# Fitting a nanobody to the helices of CbpM

The starting design is a 112-residue nanobody that rests all three CDR loops, and part of its framework, against a largely helical surface of the gammaproteobacterial chaperone modulatory protein CbpM. All structures and binding outcomes here are computed predictions, not assay results.

Target sequence: MSKSEIVVIESQHEHVLFTLEEVCERCDIHVDIIVEMIEYGIVEPVEPIEPIEQSTESIWYFNSHALVRLQRAQRLMNGLELNLSGVALSLELMDEIEELQQRIVILSRQLP

Starting nanobody: EVQLVESGGGLVQAGGSLRLSCVASGIFGIFPAVAWYRQPPGNERDWVATILIVITNYADSVKGRFTVSRDNAKNTLYLQMNSLEPEDTATYYCWDALNDIWGQGTLVTVSS

Folding the sequences together gives this model.
């Protein structure tokens, strides 16, 4: 309850989108690293806001799922001392492990 | 609902050995991204070692002296500490990087 930080609040707390700048501050990650994480497929920003193909800067937004994934990537990189290639592979393998664990739970409940 | 509990700390003379345990509990079992950290008295937490699925990595200061291992059947991570030095005195923590969960810590004191 005791949050005093400024956050982007949309109506009803489920519609919060984060700008690249906000993600950098919130995750304590340099923008260059986030750009590389996007290139590695670690995270995916939501669709660009730019409606026209003119040469204006795209604005990246990140939803809550992307923020969680960025925070996990940051923890793996900084807390486990992995480089970005190691982070990308690790997250992909962990996604697979989580999926298989969930399937095991479902199948276990089907046993007599 | 994930919980980590460290044990095995104590007082040991320089040159001695200790083995720490970190028991993980949770609904889904396996914790594929776990690390050991230590906090010397009056200092910040320092990374000690990582076990990522089957891959291990160590801080330079402990390479060759410390070994991590895991018993997946017991959801237990071990830290074997050999050739202990007074500089290894710290509270040792295990950390689940995916869920950002820390154990309560176990104190290791190495006397000269």

Numbering runs sequentially along each chain, without an antibody scheme, and mutations are always the nanobody's. CDR1 lies against the target's Met94 and Val105, CDR2 covers a leucine-rich patch around the target's Leu80, and the CDR3 backbone hydrogen-bonds to the target's Arg72 and Arg75. Each design is built from, and compared with, the best so far: the incumbent.

## Around the target's Met94 and arginine pair

What's the likely effect of Phe28 to Tyr, Ala33 to Leu and Leu98 to Phe?

Result: Likely no real change in binding, so the starting design stays. Ala33 and Leu98 both meet the target's Met94, but their larger replacements cannot be placed reliably, leaving no contacts to explain the tie.

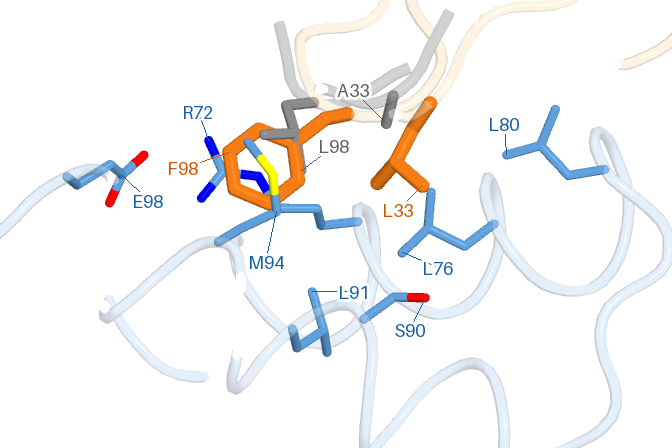
Leu98 to Phe and Ala33 to Leu near the target's Arg72 and Met94, with old side chains gray, new ones orange and target residues blue. These views use one predicted model apiece and draw its polar contacts as dashes; the discussion ignores those that don't recur across predictions.

What is the net effect of Pro32 to Val, Ala33 to Phe and Ala97 to Asp?

Result: A net gain in predicted binding, and all three carry forward. The nanobody shifts, and Val32 meets the target's Ile97. Where alanine reached only the target's Met94, Phe33 also spans its Arg72, Arg75 and Leu76. Asp97 forms salt bridges with both arginines. Fuller packing and complementary charge plausibly outweigh contacts lost at the nanobody's Tyr37, Leu52 and Ile53, though no single mutation can take the credit.

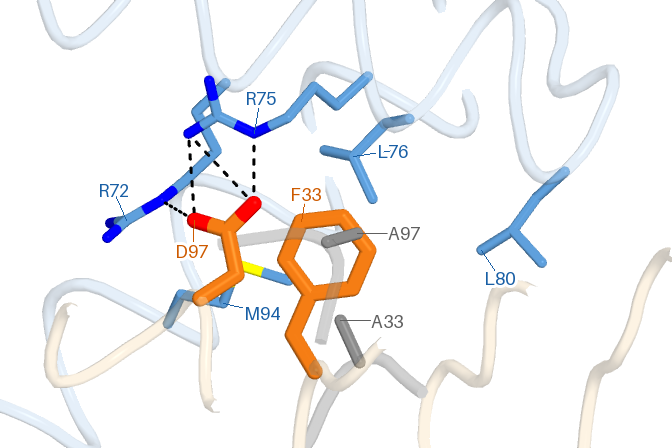
Ala33 to Phe and Ala97 to Asp beside the target's Arg72, Arg75 and Met94.

Does Asp97 to Asn with Leu98 to Tyr reduce affinity?

Result: Yes, predicted affinity falls sharply, and no reliable pose emerges. Asparagine keeps aspartate's shape but lacks the charge for salt bridges, while tyrosine may crowd leucine's place against the target's Met94, Ile97 and Glu98.

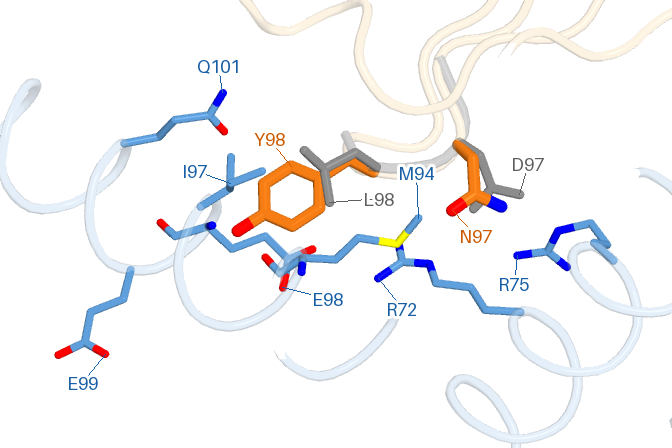
Asp97 to Asn and Leu98 to Tyr, overlaid on the earlier pose, near the target's Arg72, Arg75 and Glu98.

Consider Val32 to Tyr and Leu52 to Arg. Do they raise, lower or preserve binding?

Result: They greatly lower predicted binding. The pose is uncertain, but tyrosine may be too bulky beside the target's Ile97, and arginine brings charge to a nonpolar contact with its Leu80.

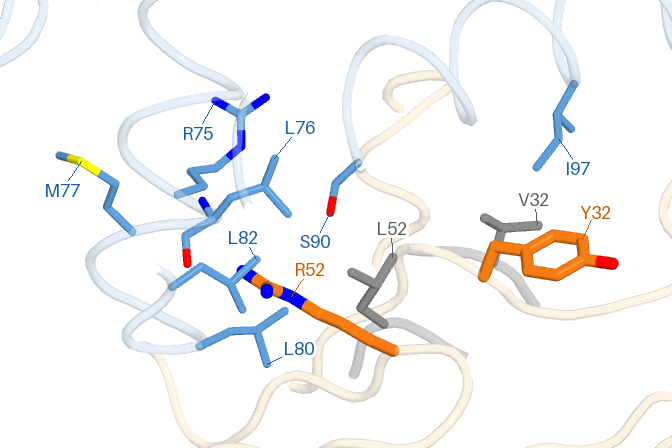
Val32 to Tyr and Leu52 to Arg, overlaid on the earlier pose, near the target's Leu80 and Ile97.

## From the target's Leu80 to its Glu98

What's the likely effect of Ile55 to Ala and Leu98 to Met?

Result: Likely a gain in binding, and both join the incumbent. Position 55 only grazes the target's Leu80, before and after. Met98 keeps the backbone hydrogen bond to the target's Arg72 and the packing against its Met94 and Glu98, but leaves its Ile97. The nanobody's Leu52 now reaches that same Met94, so the flexible, unbranched methionine may let the loops settle more snugly.

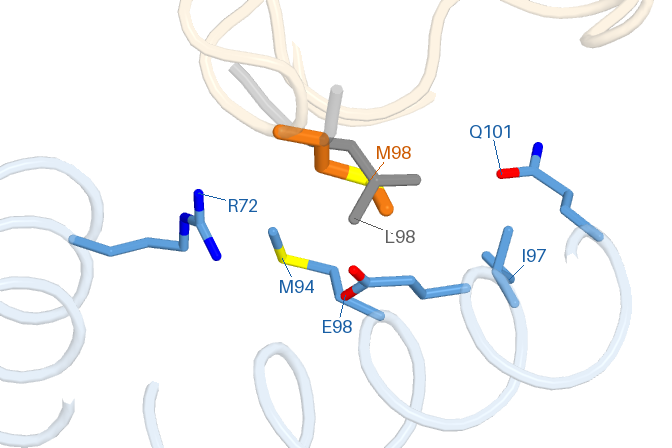
Leu98 to Met among the target's Arg72, Met94, Ile97 and Glu98.

What is the net effect of Thr50 to Tyr and Trp95 to Glu?

Result: No net effect is predicted, and the incumbent stays. Tyr50 adds the target's Arg75 to threonine's contacts with its Gly79 and Leu80. Glu95, despite its opposite charge, loses tryptophan's hold on that arginine, and Leu52 slips off the target's Met94. Gains and losses may cancel.

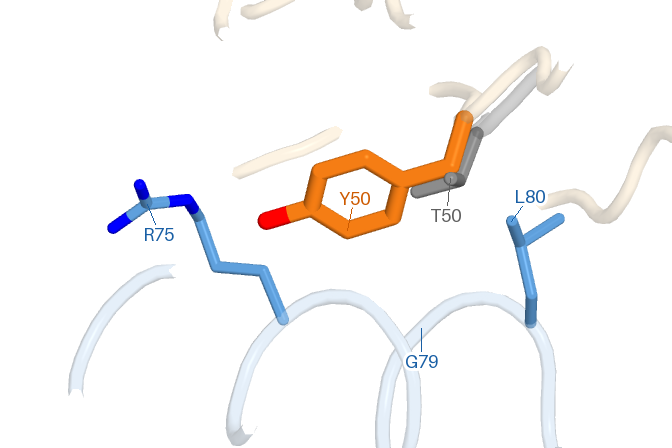
Thr50 to Tyr beside the target's Arg75, Gly79 and Leu80.

Does Val32 to Pro with Met98 to Leu reduce affinity?

Result: Yes, modelled affinity drops steeply, with no dependable pose. Both are starting residues, but their surroundings have changed. Since leucine served in the previous incumbent, suspicion leans toward proline, whose rigid backbone may prevent the contact valine makes with the target's Ile97.

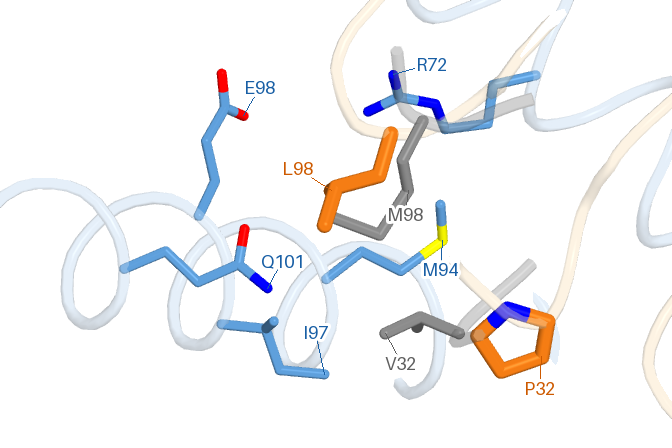
Val32 to Pro and Met98 to Leu near the target's Met94, Ile97 and Glu98.

Consider Val32 to Pro and Met98 to Leu again, now with Phe33 to Ala. Does binding rise, fall or hold?

Result: Predicted binding falls far below the incumbent's, and the pose is again unresolved. Making room at position 33 does not rescue the other two mutations, and it removes the ring that stretches from the target's arginines to its Met94.

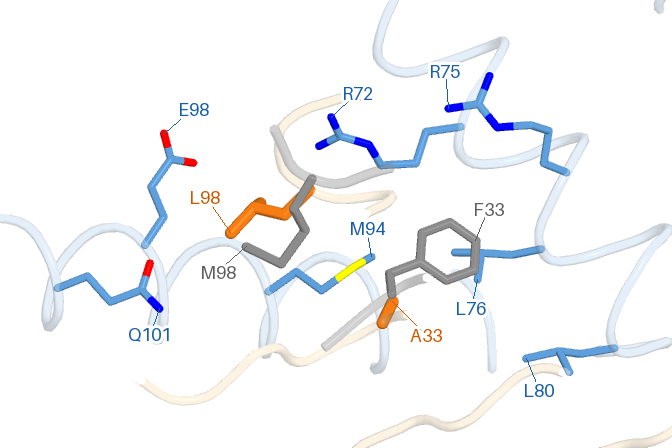
Phe33 to Ala and Met98 to Leu near the target's Arg72, Leu76 and Met94.

## CDR2 and its neighbours

What's the likely effect of Phe28 to Pro and Leu52 to Gln?

Result: Likely a large loss in binding. In the incumbent, Phe28 lies against the target's Gln101 and Val105, and Leu52 against its Leu80 and Met94. The new contacts are unclear, but proline may distort CDR1, and polar glutamine seems ill suited to a greasy patch.

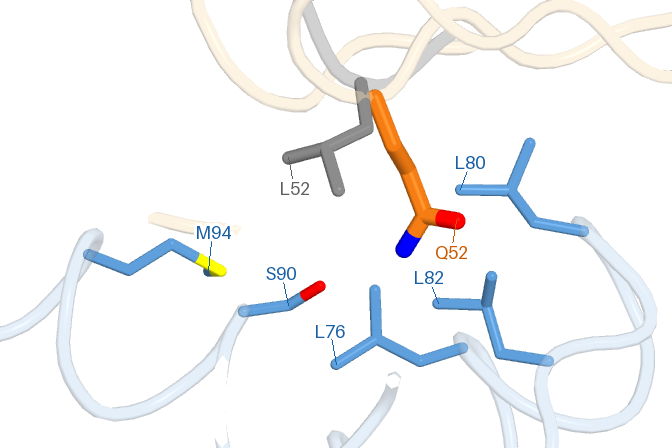
Leu52 to Gln, overlaid on the earlier pose, near the target's Leu80 and Met94.

What is the net effect of Thr56 to Val and Asn99 to Arg?

Result: A net gain in computed binding, and both are kept. Val56, like threonine, merely brushes the target's Leu80. Asn99 had no stable partner, whereas the longer Arg99 hydrogen-bonds to the target's Gln101. That may help offset Phe28 leaving the target's Val105.

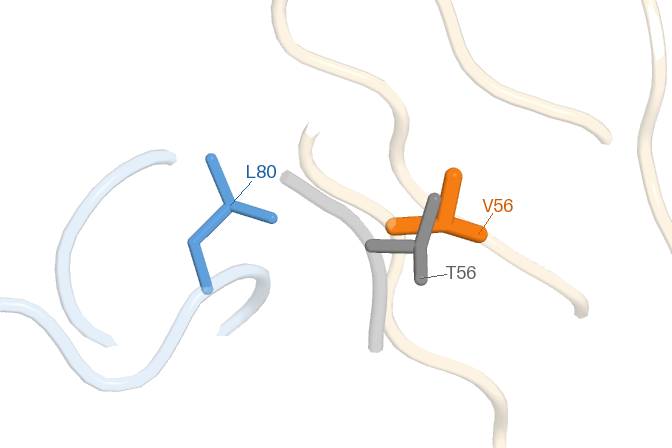
Thr56 to Val beside the target's Leu80.

Do Phe33 to Gly, Val34 to Leu and Leu52 to Ile reduce affinity?

Result: Yes, expected affinity decreases greatly, leaving no trustworthy pose. Glycine has no side chain to replace Phe33's broad packing, a plausible cause. Isoleucine also reshapes the contact with the target's Leu80 and Met94, while position 34, which had no lasting target contact, may act indirectly.

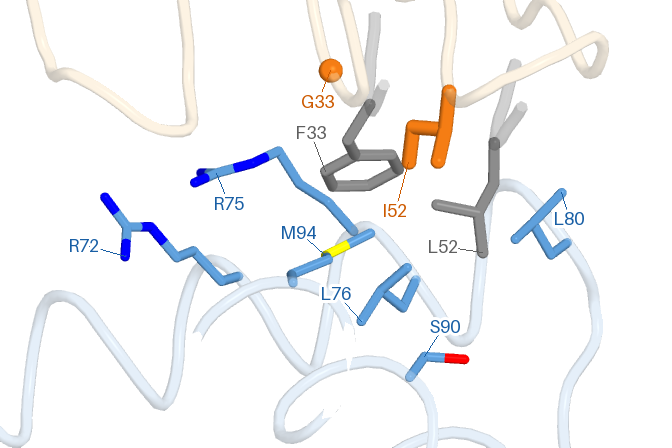
Phe33 to Gly and Leu52 to Ile near the target's Leu76, Leu80 and Met94.

Consider Phe33 to Leu and Leu52 to Trp. Do they raise, lower or preserve binding?

Result: They lower predicted binding by a wide margin. Leu33 loses the target's Arg75 but keeps phenylalanine's other partners. Trp52 adds packing against the target's Ser90 and Leu93, plus a hydrogen bond to that serine, and Met98 gains contacts too. The contacts do not readily explain this loss: touching more of a target need not mean fitting it better.

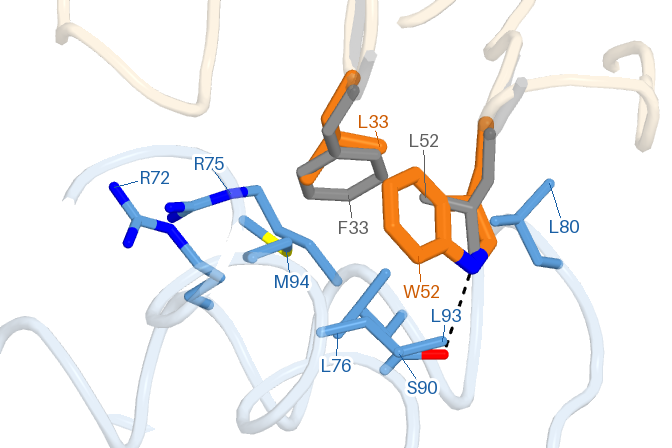
Phe33 to Leu and Leu52 to Trp near the target's Arg75, Ser90, Leu93 and Met94.

## CDR3 and the rim of the interface

What's the likely effect of Ile53 to Leu and Asp100 to Leu?

Result: Likely a gain in binding, and this design becomes the incumbent. Neither residue at position 53 holds a target contact. Unlike the disengaged aspartate, Leu100 skims the target's Val68, Arg72 and Arg75. Meanwhile Trp95 leaves the target's Arg75, and Arg99 loses its hydrogen bond. A more nonpolar rim may help, but these contacts leave the gain largely unexplained.

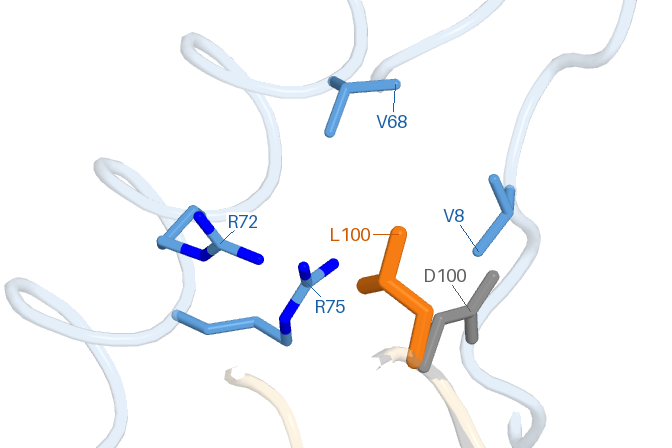
Asp100 to Leu, with the old nanobody overlaid on the new pose, near the target's Val68, Arg72 and Arg75.

What is the net effect of Asp97 to Gln and Met98 to Arg?

Result: A large net loss is predicted, without a settled pose. Neutral glutamine cannot replace Asp97's salt bridges. Arg98 could in principle pair with the target's Glu98, but it also brings positive charge toward the target's Arg72 and nonpolar Met94.

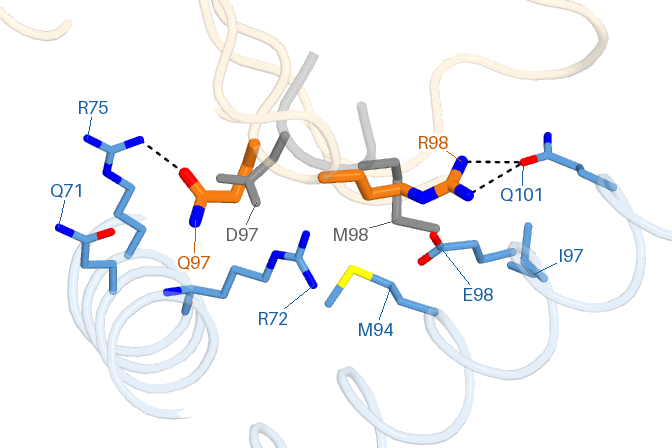
Asp97 to Gln and Met98 to Arg near the target's Arg72, Arg75 and Glu98.

Does Leu52 to His with Met98 to Ile reduce affinity?

Result: Yes, computed affinity drops heavily, and the placement is uncertain. Both original side chains press on the target's Met94, so a more polar ring and a stiffer, branched chain may disturb the same patch together.

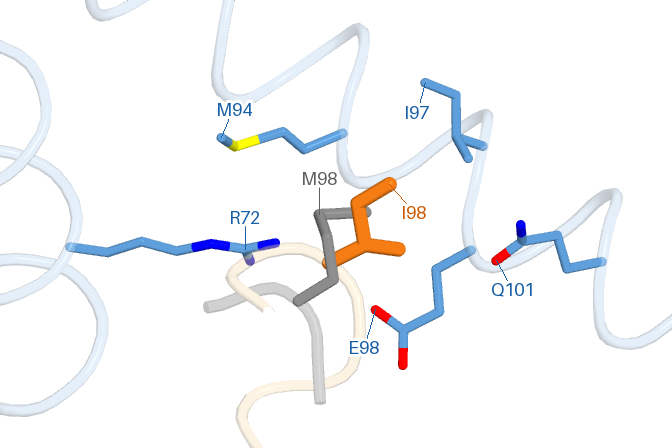
Met98 to Ile near the target's Arg72, Met94 and Glu98.

Consider Asp97 to Phe, Met98 to Leu and Leu100 to Asp. Does binding rise, fall or hold?

Result: Modelled binding falls sharply, with no clear pose. Phenylalanine cannot form salt bridges with the target's arginines. Aspartate at position 100 does not rescue the design, which suggests that the location of CDR3's negative charge matters, although Leu98 may share the cost.

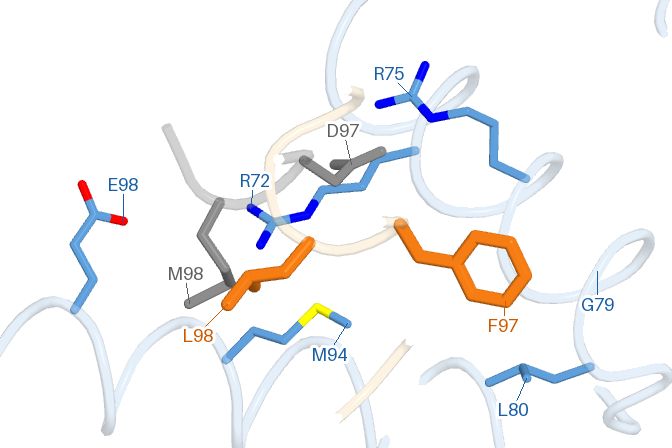
Asp97 to Phe and Met98 to Leu near the target's Arg72, Arg75 and Met94.

What's the likely effect of Trp95 to Val and Leu100 to Ile?

Result: Likely a large loss in binding. The incumbent's Trp95 rests on the target's Ile6, whereas the small Val95 only grazes its Arg75. Ile100 gains packing against the target's Gln71 and Arg75, but other loops loosen: Ile30 loses its backbone hydrogen bond to the target's Gln101, Phe33 leaves the target's Arg72, and Leu52 leaves its Met94. The pair may unsettle the wider fit, though tryptophan was replaced earlier, alongside Tyr50, at no net cost.

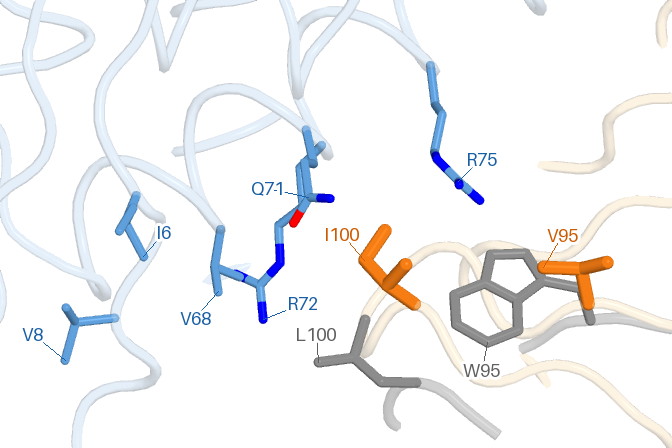
Trp95 to Val and Leu100 to Ile near the target's Ile6, Gln71 and Arg75.

## The whole interface

The best design carries Val32, Phe33, Leu53, Ala55, Val56, Asp97, Met98, Arg99 and Leu100. It is predicted to bind far better than the start, with a confidently modelled interface.

Final nanobody: EVQLVESGGGLVQAGGSLRLSCVASGIFGIFVFVAWYRQPPGNERDWVATILLVAVNYADSVKGRFTVSRDNAKNTLYLQMNSLEPEDTATYYCWDDMRLIWGQGTLVTVSS

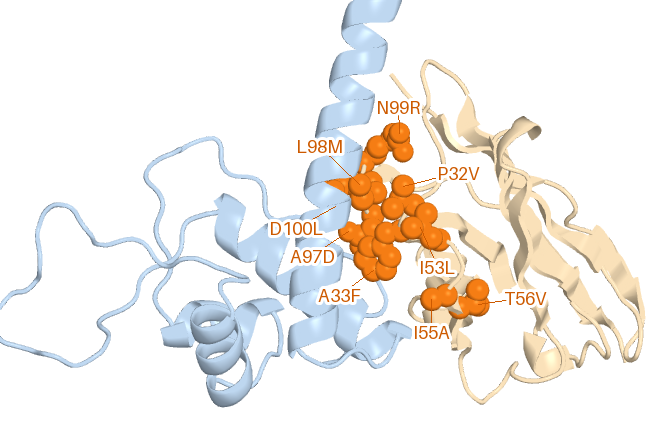
The final complex, with the target pale blue, the nanobody pale orange and side chains that differ from the start as orange spheres.

The predictions favor a nonpolar core beside a well-placed negative charge. On the nanobody, that means aromatic Phe33 spanning the target's arginines, Leu76 and Met94; medium-sized Leu52 against the target's Leu80 and Met94; flexible Met98 against its Met94 and Glu98; and acidic Asp97 pairing with its Arg72 and Arg75. Around them, small Val32 meets the target's Ile97, while Trp47, Thr50 and Asn57 cover the target's Gly79 and Leu80, and aromatic Tyr37, Trp95 and Trp102 gather around its Ile6.

The predictions disfavor designs that neutralize position 97, shrink Phe33, return proline to position 32, or replace Leu52 with something polar, bulkier or differently branched. Peripheral positions such as 53, 55, 56 and 99 appear more open to change. Because every mutation comes with others, these preferences are inferences from combinations.